The target is a bacterial PIN domain-containing protein, from a family whose members are often ribonucleases. Its sequence is MILVDTNIIIDFWKQPSEKYKKVFMNEDIAICGIVIAELIHGAKTEKEIKKIIEALDCFTFLNISEKDWFEIGKLLNKLKNKGLNFPFQDGVLSYLAIKNNFAIWTNDKHFDLIQKNIQKLKIYKID

The binder was a nanobody, numbered sequentially along its chain, that started as QVQLVESGGGLVQAGGSLRLSCAASGSDPNYNVFGWYRQAPGKQRELVAAIGRLGTAYYADSVKGRFTISRDNAKNTVYLQMNSLKPGDTAVYYCNLARNFRSLGGGYWGQGTQVTVSS

Co-folded model of the target and the binder:
């Protein structure tokens, strides 16, 4: 199963490539609350919000418990102590991917550096 | 682990109504789609209706306009309101909990509840 970041979904909606179409058609896709909030925040109309909700209801949703928030904080703190300061949302996505044993689908190279420091992190590479 | 328990089946005359319920006990955060399936004697199990966590619903053509699927996320329960019942709706109705719409028919299953529609 693949955990997607917000920009993968935005890029697909703006300009669907055949490679992206194959992944969305053939793979099980997961999203988290940050991705939902960012997509809805970027919408301009109620009609767009409704379409976003319907599109996202097809994907697996990953919840975040209170315990998970503590673990996300610990992960980001560990990386900071190694001199690595990442956006908060990258910590959330990385934690969820590790916890669920999912691969992250992203074009953000920050995750390659996170993976060097947290070897359990899997990154989905589109072929 | 999730256990699914259906209720609300029974005997009803044609044109009548029944409301099925399926309560999920336990949790699995990766399972987000409820489905209702039915199986008549000697036939294959078929998808009747499905509903996503945000309320997006699917219906089989044979029940569209007569059946309504809904869910209560606070109670972890899915419902199937069945109106204008026909003898052809006679079946065992099964609750399914799947990861997503693509994986309907996998995951967790209830034991089923009998619905019998007399003419």
């Amino acid at each position: 199963m693949i955990l997607v970041d917000t920009n993968i979904i935005i890029d697909f909606w703006k300009q669907p490539s055949e490679k992206y179409k194959k992944v969305f058609m053939n793979e099980d896709i997961a999203i988290c609350g940050i991705v939902i909030a960012e997509l809805i925040h970027g919408a301009k109309t109620e009609k767009e919000i409704k379409k976003i909700i319907e599109a996202l209801d097809c994907f697996t949703f990953l919840n975040i418990s209170e315990k998970d928030w503590f673990e996300i904080g610990k992960l980001l703190n560990k990386l900071k102590n190694k001199g690595l300061n990442f956006p908060f949302q990258d910590g959330v996505l990385s934690y969820l991917a590790i916890k669920n044993n999912f691969a992250i689908w992203t074009n953000d190279k920050h995750f390659d550096l996170i993976q060097k420091n947290i070897q359990k992190l899997k990154i989905y590479k589109i072929d | 682990q999730v256990q699914l328990v259906e209720s609300g089946g029974g005997l009803v005359q044609a044109g009548g109504s029944l409301r099925l319920s399926c309560a999920a006990s336990g949790s699995d955060p990766n399972y987000n789609v409820f489905g209702w399936y039915r199986q008549a004697p000697g036939k294959q199990r078929e998808l009747v209706a499905a509903i996503g966590r945000l309320g997006t619903a699917y219906y089989a053509d044979s029940v569209k306009g007569r059946f309504t699927i809904s869910r209560d996320n606070a109670k972890n329960t899915v419902y199937l309101q069945m109106n204008s019942l026909k003898p052809g709706d006679t079946a065992v109705y099964y609750c399914n909990l799947a990861r997503n719409f693509r994986s309907l028919g996998g995951g967790y299953w209830g034991q089923g509840t009998q619905v019998t529609v007399s003419s």

The site centred on target residues I53 to N63, which run from a helix into a loop, with F24 to D28 alongside. Initially the nanobody's CDR2 gathered around target D57, while CDR3 reached target T60 and the M25 to D28 stretch. All structures and binding outcomes described here were computed, and none was measured.

The first variant, G52H/R102Y, was predicted to bind worse than the starting design. In CDR3, R102 had hydrogen-bonded to the backbone of target M25, N26 and E27 and formed a salt bridge with D28, which tyrosine cannot do. G52 in CDR2 had only grazed target D57. The variant could not be placed reliably, leaving its contacts unknown.

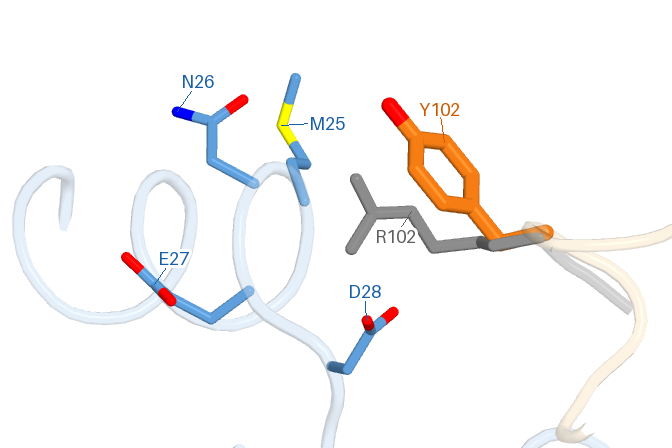
R102Y laid onto the earlier pose near target M25 to D28, with the old side chain gray, the new one orange and target residues blue. In every panel, a dashed line is a polar contact in that particular model; some don't hold up in repeat predictions, and the text doesn't count them.

N30G/G55V also ranked lower, and its placement was uncertain. N30 in CDR1 had made only slight contact near target T60 and L62, while G55's backbone had hydrogen-bonded to target D57. A branched valine may have strained that CDR2 turn.

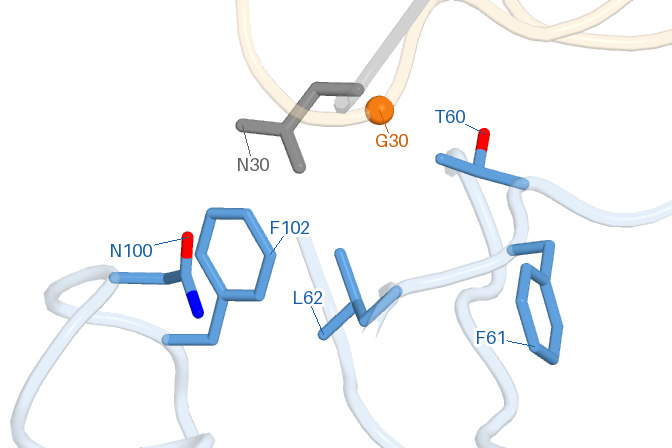
N30G beside target T60, L62 and F102.

N30I/A57G was predicted to bind better and became the best design so far. I30 settled against target T60 and L62, nonpolar contact the asparagine had hardly made. Binder position 57 had no lasting contact either way, so the isoleucine was the likelier cause, although the replacements were not separated.

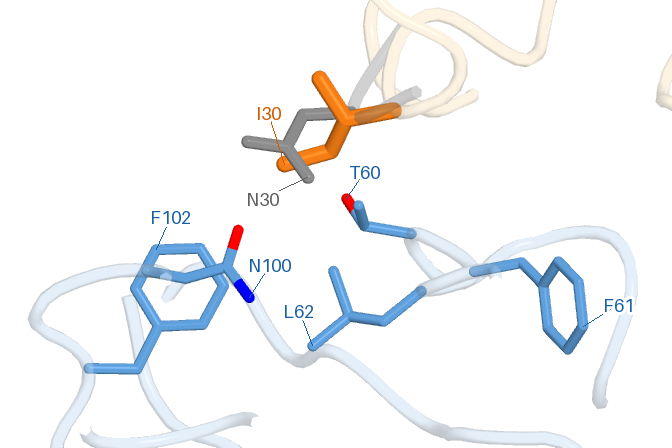
N30I beside target T60, L62 and F102.

On that background, G55R/R102S ranked far lower and gave no dependable pose. Serine was probably too short to reach the target backbone at M25 to E27 as R102 had, and arginine may have crowded the turn where G55 bonded to target D57.

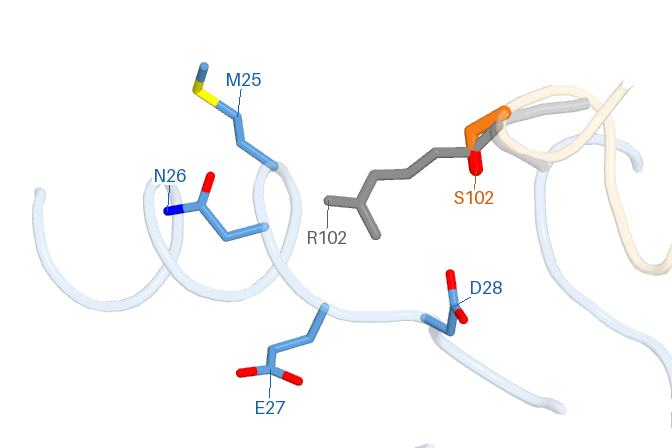
R102S near target M25 to D28.

R53Y/L54H underperformed in silico. In CDR2, R53 had formed a salt bridge with target D57, hydrogen-bonded to the backbone of L56 and F59, and leaned on F61. L54 had rested against target I53 and D57. With no trustworthy pose, neither replacement could be singled out.

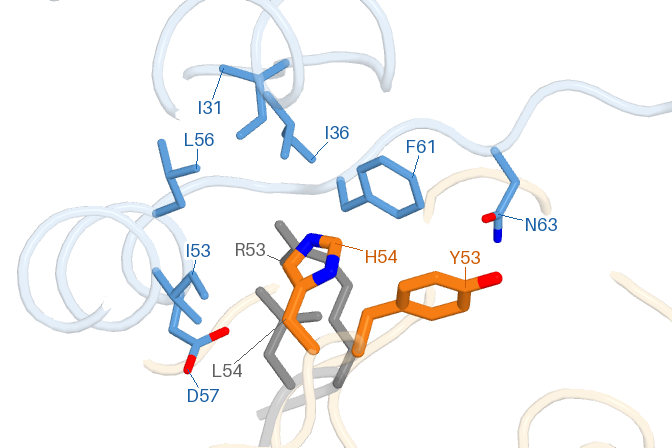
R53Y/L54H among target I53, L56, D57 and F61.

R99D/F101W, in CDR3, was expected to hurt. R99 had touched target M1, and F101 had lain against target D57 and C58. The new contacts could not be resolved, but an aspartate near this acidic surface or the larger indole could each have been unfavorable.

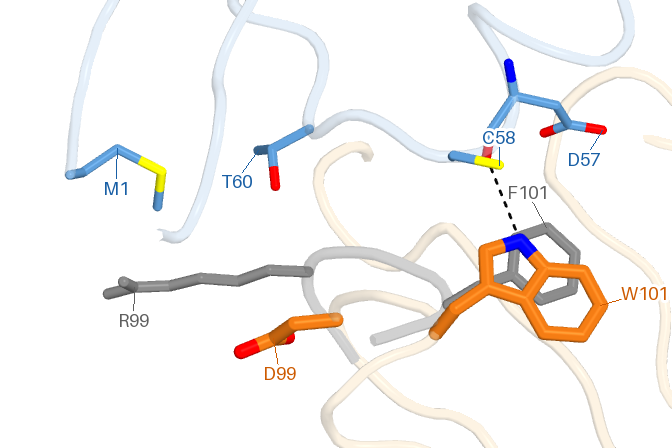
R99D/F101W near target M1, D57, C58 and T60.

By the model, N100Y/R102K was less likely to bind. Binder N100 had touched target F59 and hydrogen-bonded to T60. Tyrosine may have been too large there, and lysine offers fewer hydrogen-bond donors than arginine, though no reliable pose emerged to check either idea.

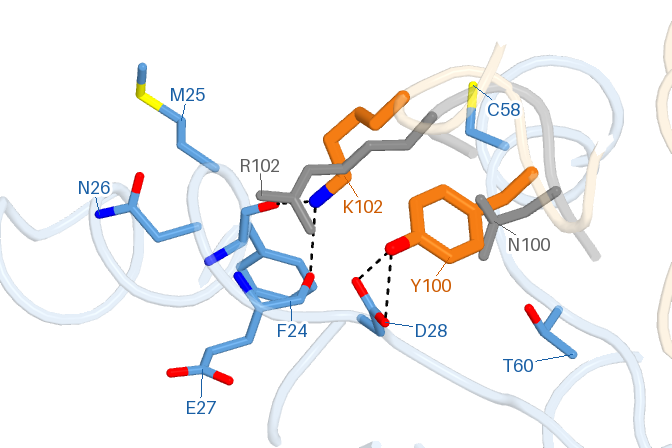
N100Y/R102K near target F24 to D28, C58 and T60.

L54H/R102K ranked lower too. K102 hydrogen-bonded to the backbone of target F24 and E27. H54 still touched target I53 but lost D57, as did the backbones of binder G55 and T56, and binder N32 lost its bond to the target F61 backbone. New CDR3 contacts with target D57 and C58 apparently did not make up for the loosened CDR2.

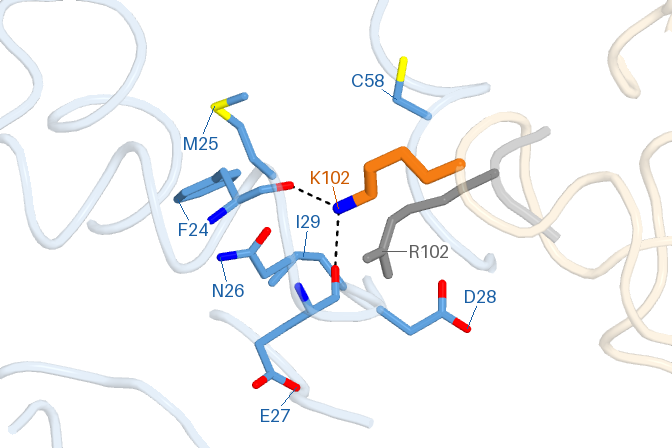
R102K beside target F24 to D28.

L54N alone was predicted to bind far worse, with no credible pose. Asparagine is close to leucine in size but polar, so the result suggested that the surface around target I53 needs a hydrophobic partner.

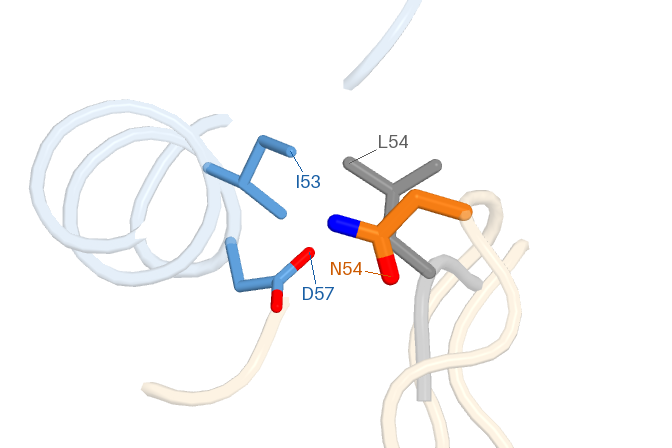
L54N near target I53 and D57.

I30K was expected to hurt. Lysine gave up the isoleucine's snug fit against target T60 and L62, and binder N32 again lost its hydrogen bond to the target F61 backbone. This supported a preference for a nonpolar side chain at position 30.

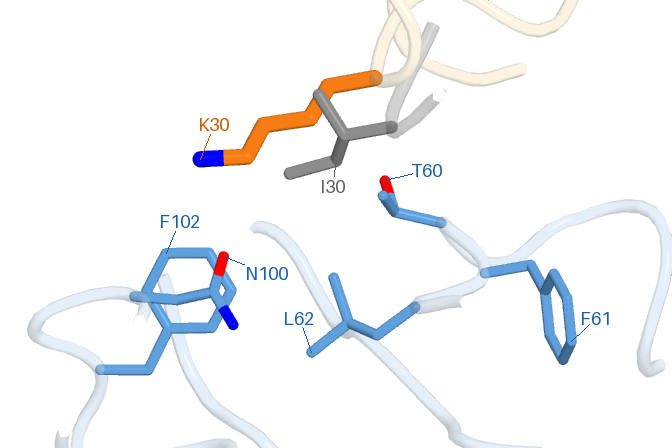
I30K beside target T60, L62 and F102.

L54F ranked about level with the best design so far and was not kept. The ring retained leucine's contacts and also reached target I36 and F61, but binder R53 lost its salt bridge to target D57 and its bonds to the L56 and F59 backbone. Gains and losses may have cancelled.

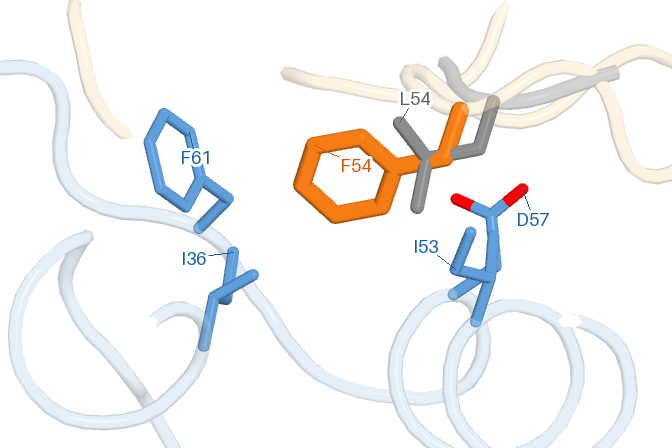
L54F among target I36, I53, D57 and F61.

R99S made little predicted difference to binding and was also left behind. Serine lost the contact with target M1 and only brushed T60, suggesting that the arginine contributed little in this design.

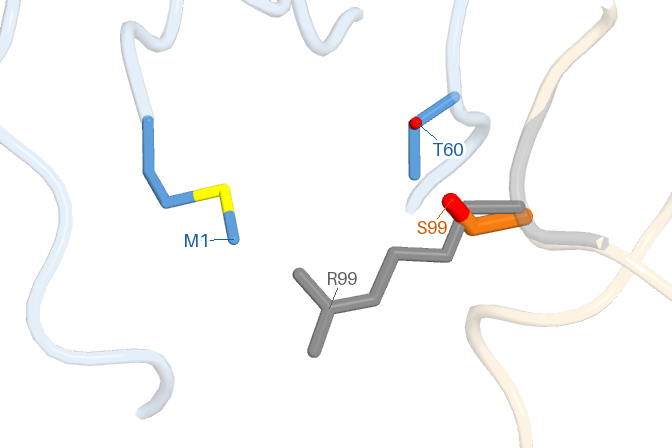
R99S near target M1 and T60.

T56H/N100L underperformed badly in silico and could not be positioned with confidence. T56 in CDR2 had held target D57 through both backbone and side chain, an arrangement histidine would struggle to copy. Leucine could not supply binder N100's hydrogen bond to target T60 and may have been too bulky.

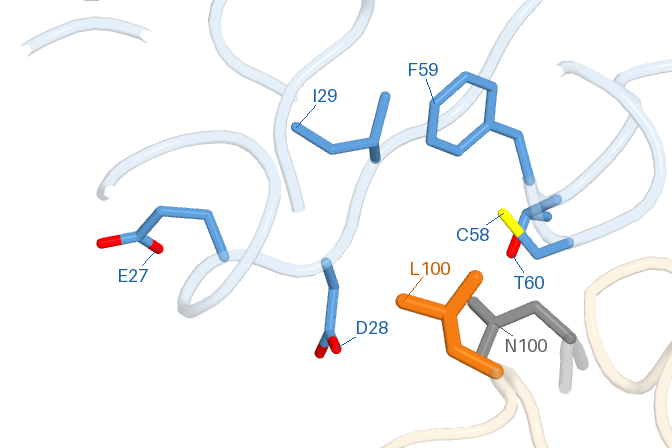
N100L near target D28, C58, F59 and T60.

R53F/R99G outperformed the best design so far in silico and took its place. F53 gave up the arginine's polar side-chain contacts but kept the backbone bond to target D57 and lay against F61. G99 scarcely met the target. CDR1 also engaged more closely, with P29 making backbone hydrogen bonds to target N63 and N32 resting on target F61.

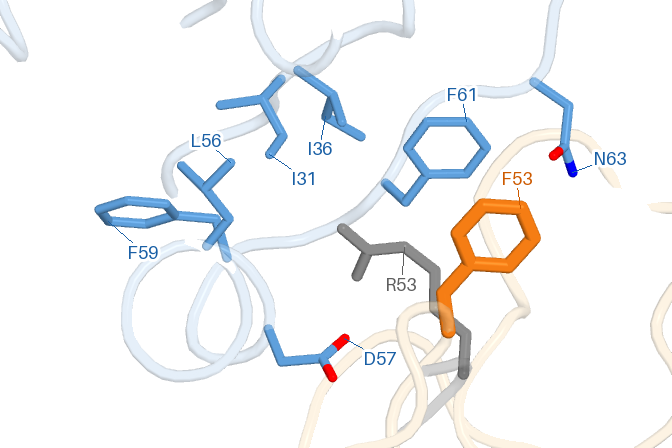
R53F among target I36, D57, F61 and N63.

G99R, restoring the arginine, ranked higher again and was carried forward. R99 now formed a salt bridge with target D28, and binder P29 gained contact with target L62. This design differed from the N30I/A57G variant only by R53F, which isolated the phenylalanine as a predicted gain, perhaps because a ring suits target F61 and lets CDR1 settle.

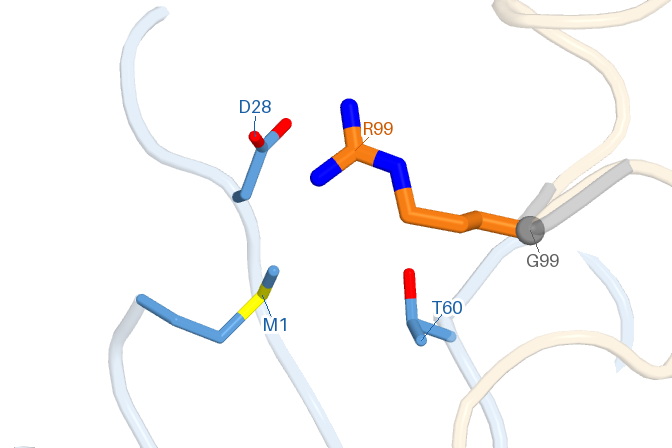
G99R near target M1, D28 and T60.

F53R/R99E was far less likely to bind, by the model. It removed the ring beside target F61 and put a negative charge where R99 had paired with target D28. Earlier designs with R53 had been placed reliably and this one was not, which pointed to repulsion from the glutamate.

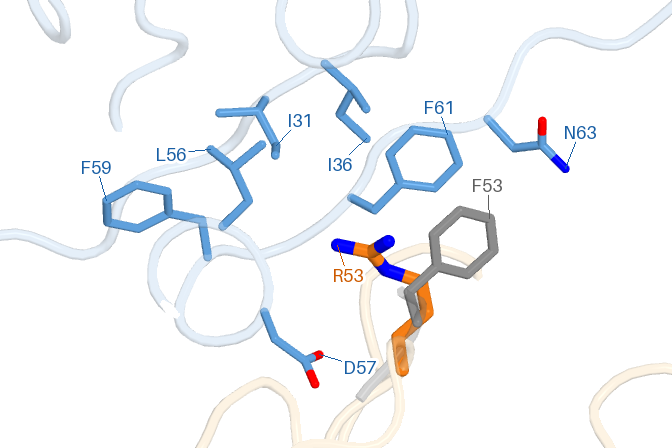
F53R among target I36, D57, F61 and N63.

N100E was predicted to bind worse. The hydrogen bond to target T60 gave way to a carboxylate close to target D28, and binder R99 lost its salt bridge. Like charges were the probable cause.

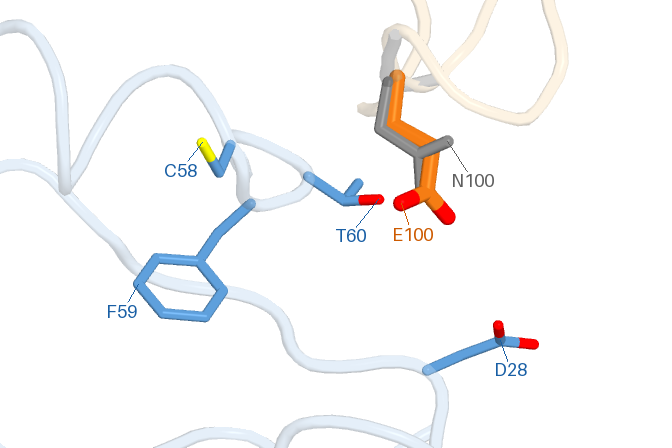
N100E near target D28, C58, F59 and T60.

N100A ranked about the same as the best design so far and was not adopted. Alanine only skimmed target C58 to T60, so the hydrogen bond to T60 seemed dispensable. The glutamate's cost thus looked more like a matter of what it added than what it removed.

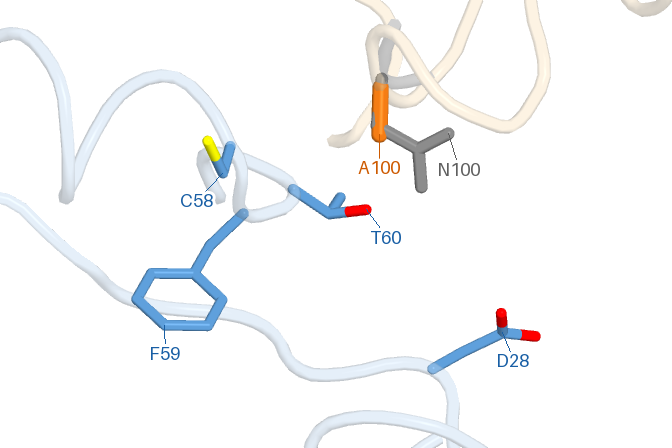
N100A near target D28, C58, F59 and T60.

The best design overall carried N30I/R53F/A57G, with R99 restored. It ranked far higher than the start, and its predicted interface was moderately confident. Its sequence was QVQLVESGGGLVQAGGSLRLSCAASGSDPIYNVFGWYRQAPGKQRELVAAIGFLGTGYYADSVKGRFTISRDNAKNTVYLQMNSLKPGDTAVYYCNLARNFRSLGGGYWGQGTQVTVSS

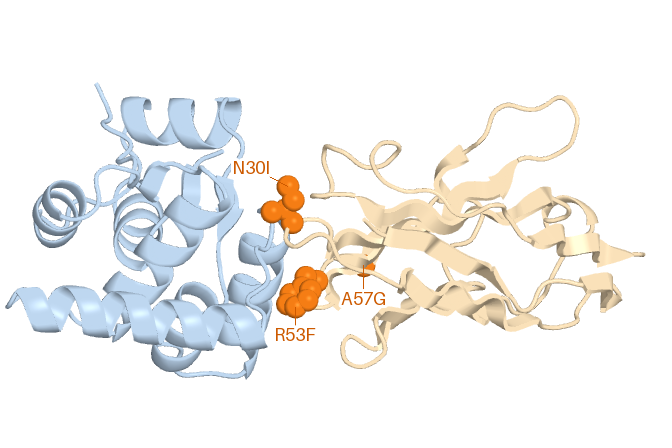
The final complex, with the target pale blue, the binder pale orange and side chains that differ from the start as orange spheres.

For this target, the predictions favored a CDR2 whose backbone, from binder position 53 to 56, hydrogen-bonds to target D57, with hydrophobic side chains alongside. Position 53 did best with phenylalanine against target F61. Position 54 needed leucine or phenylalanine against target I53 and I36. In CDR1, isoleucine at 30 suited the surface around target T60, while P29 and N32 held target F61 to N63. In CDR3, they favored arginine at 99 to pair with target D28, and a small, uncharged residue at 100.

The predictions argued against polar residues at binder position 54, lysine at 30, and acidic residues at 99 or 100. G52, G55, T56, F101 and R102 seemed best left alone, though they were only ever replaced in pairs with another edit, so the case for each was weaker.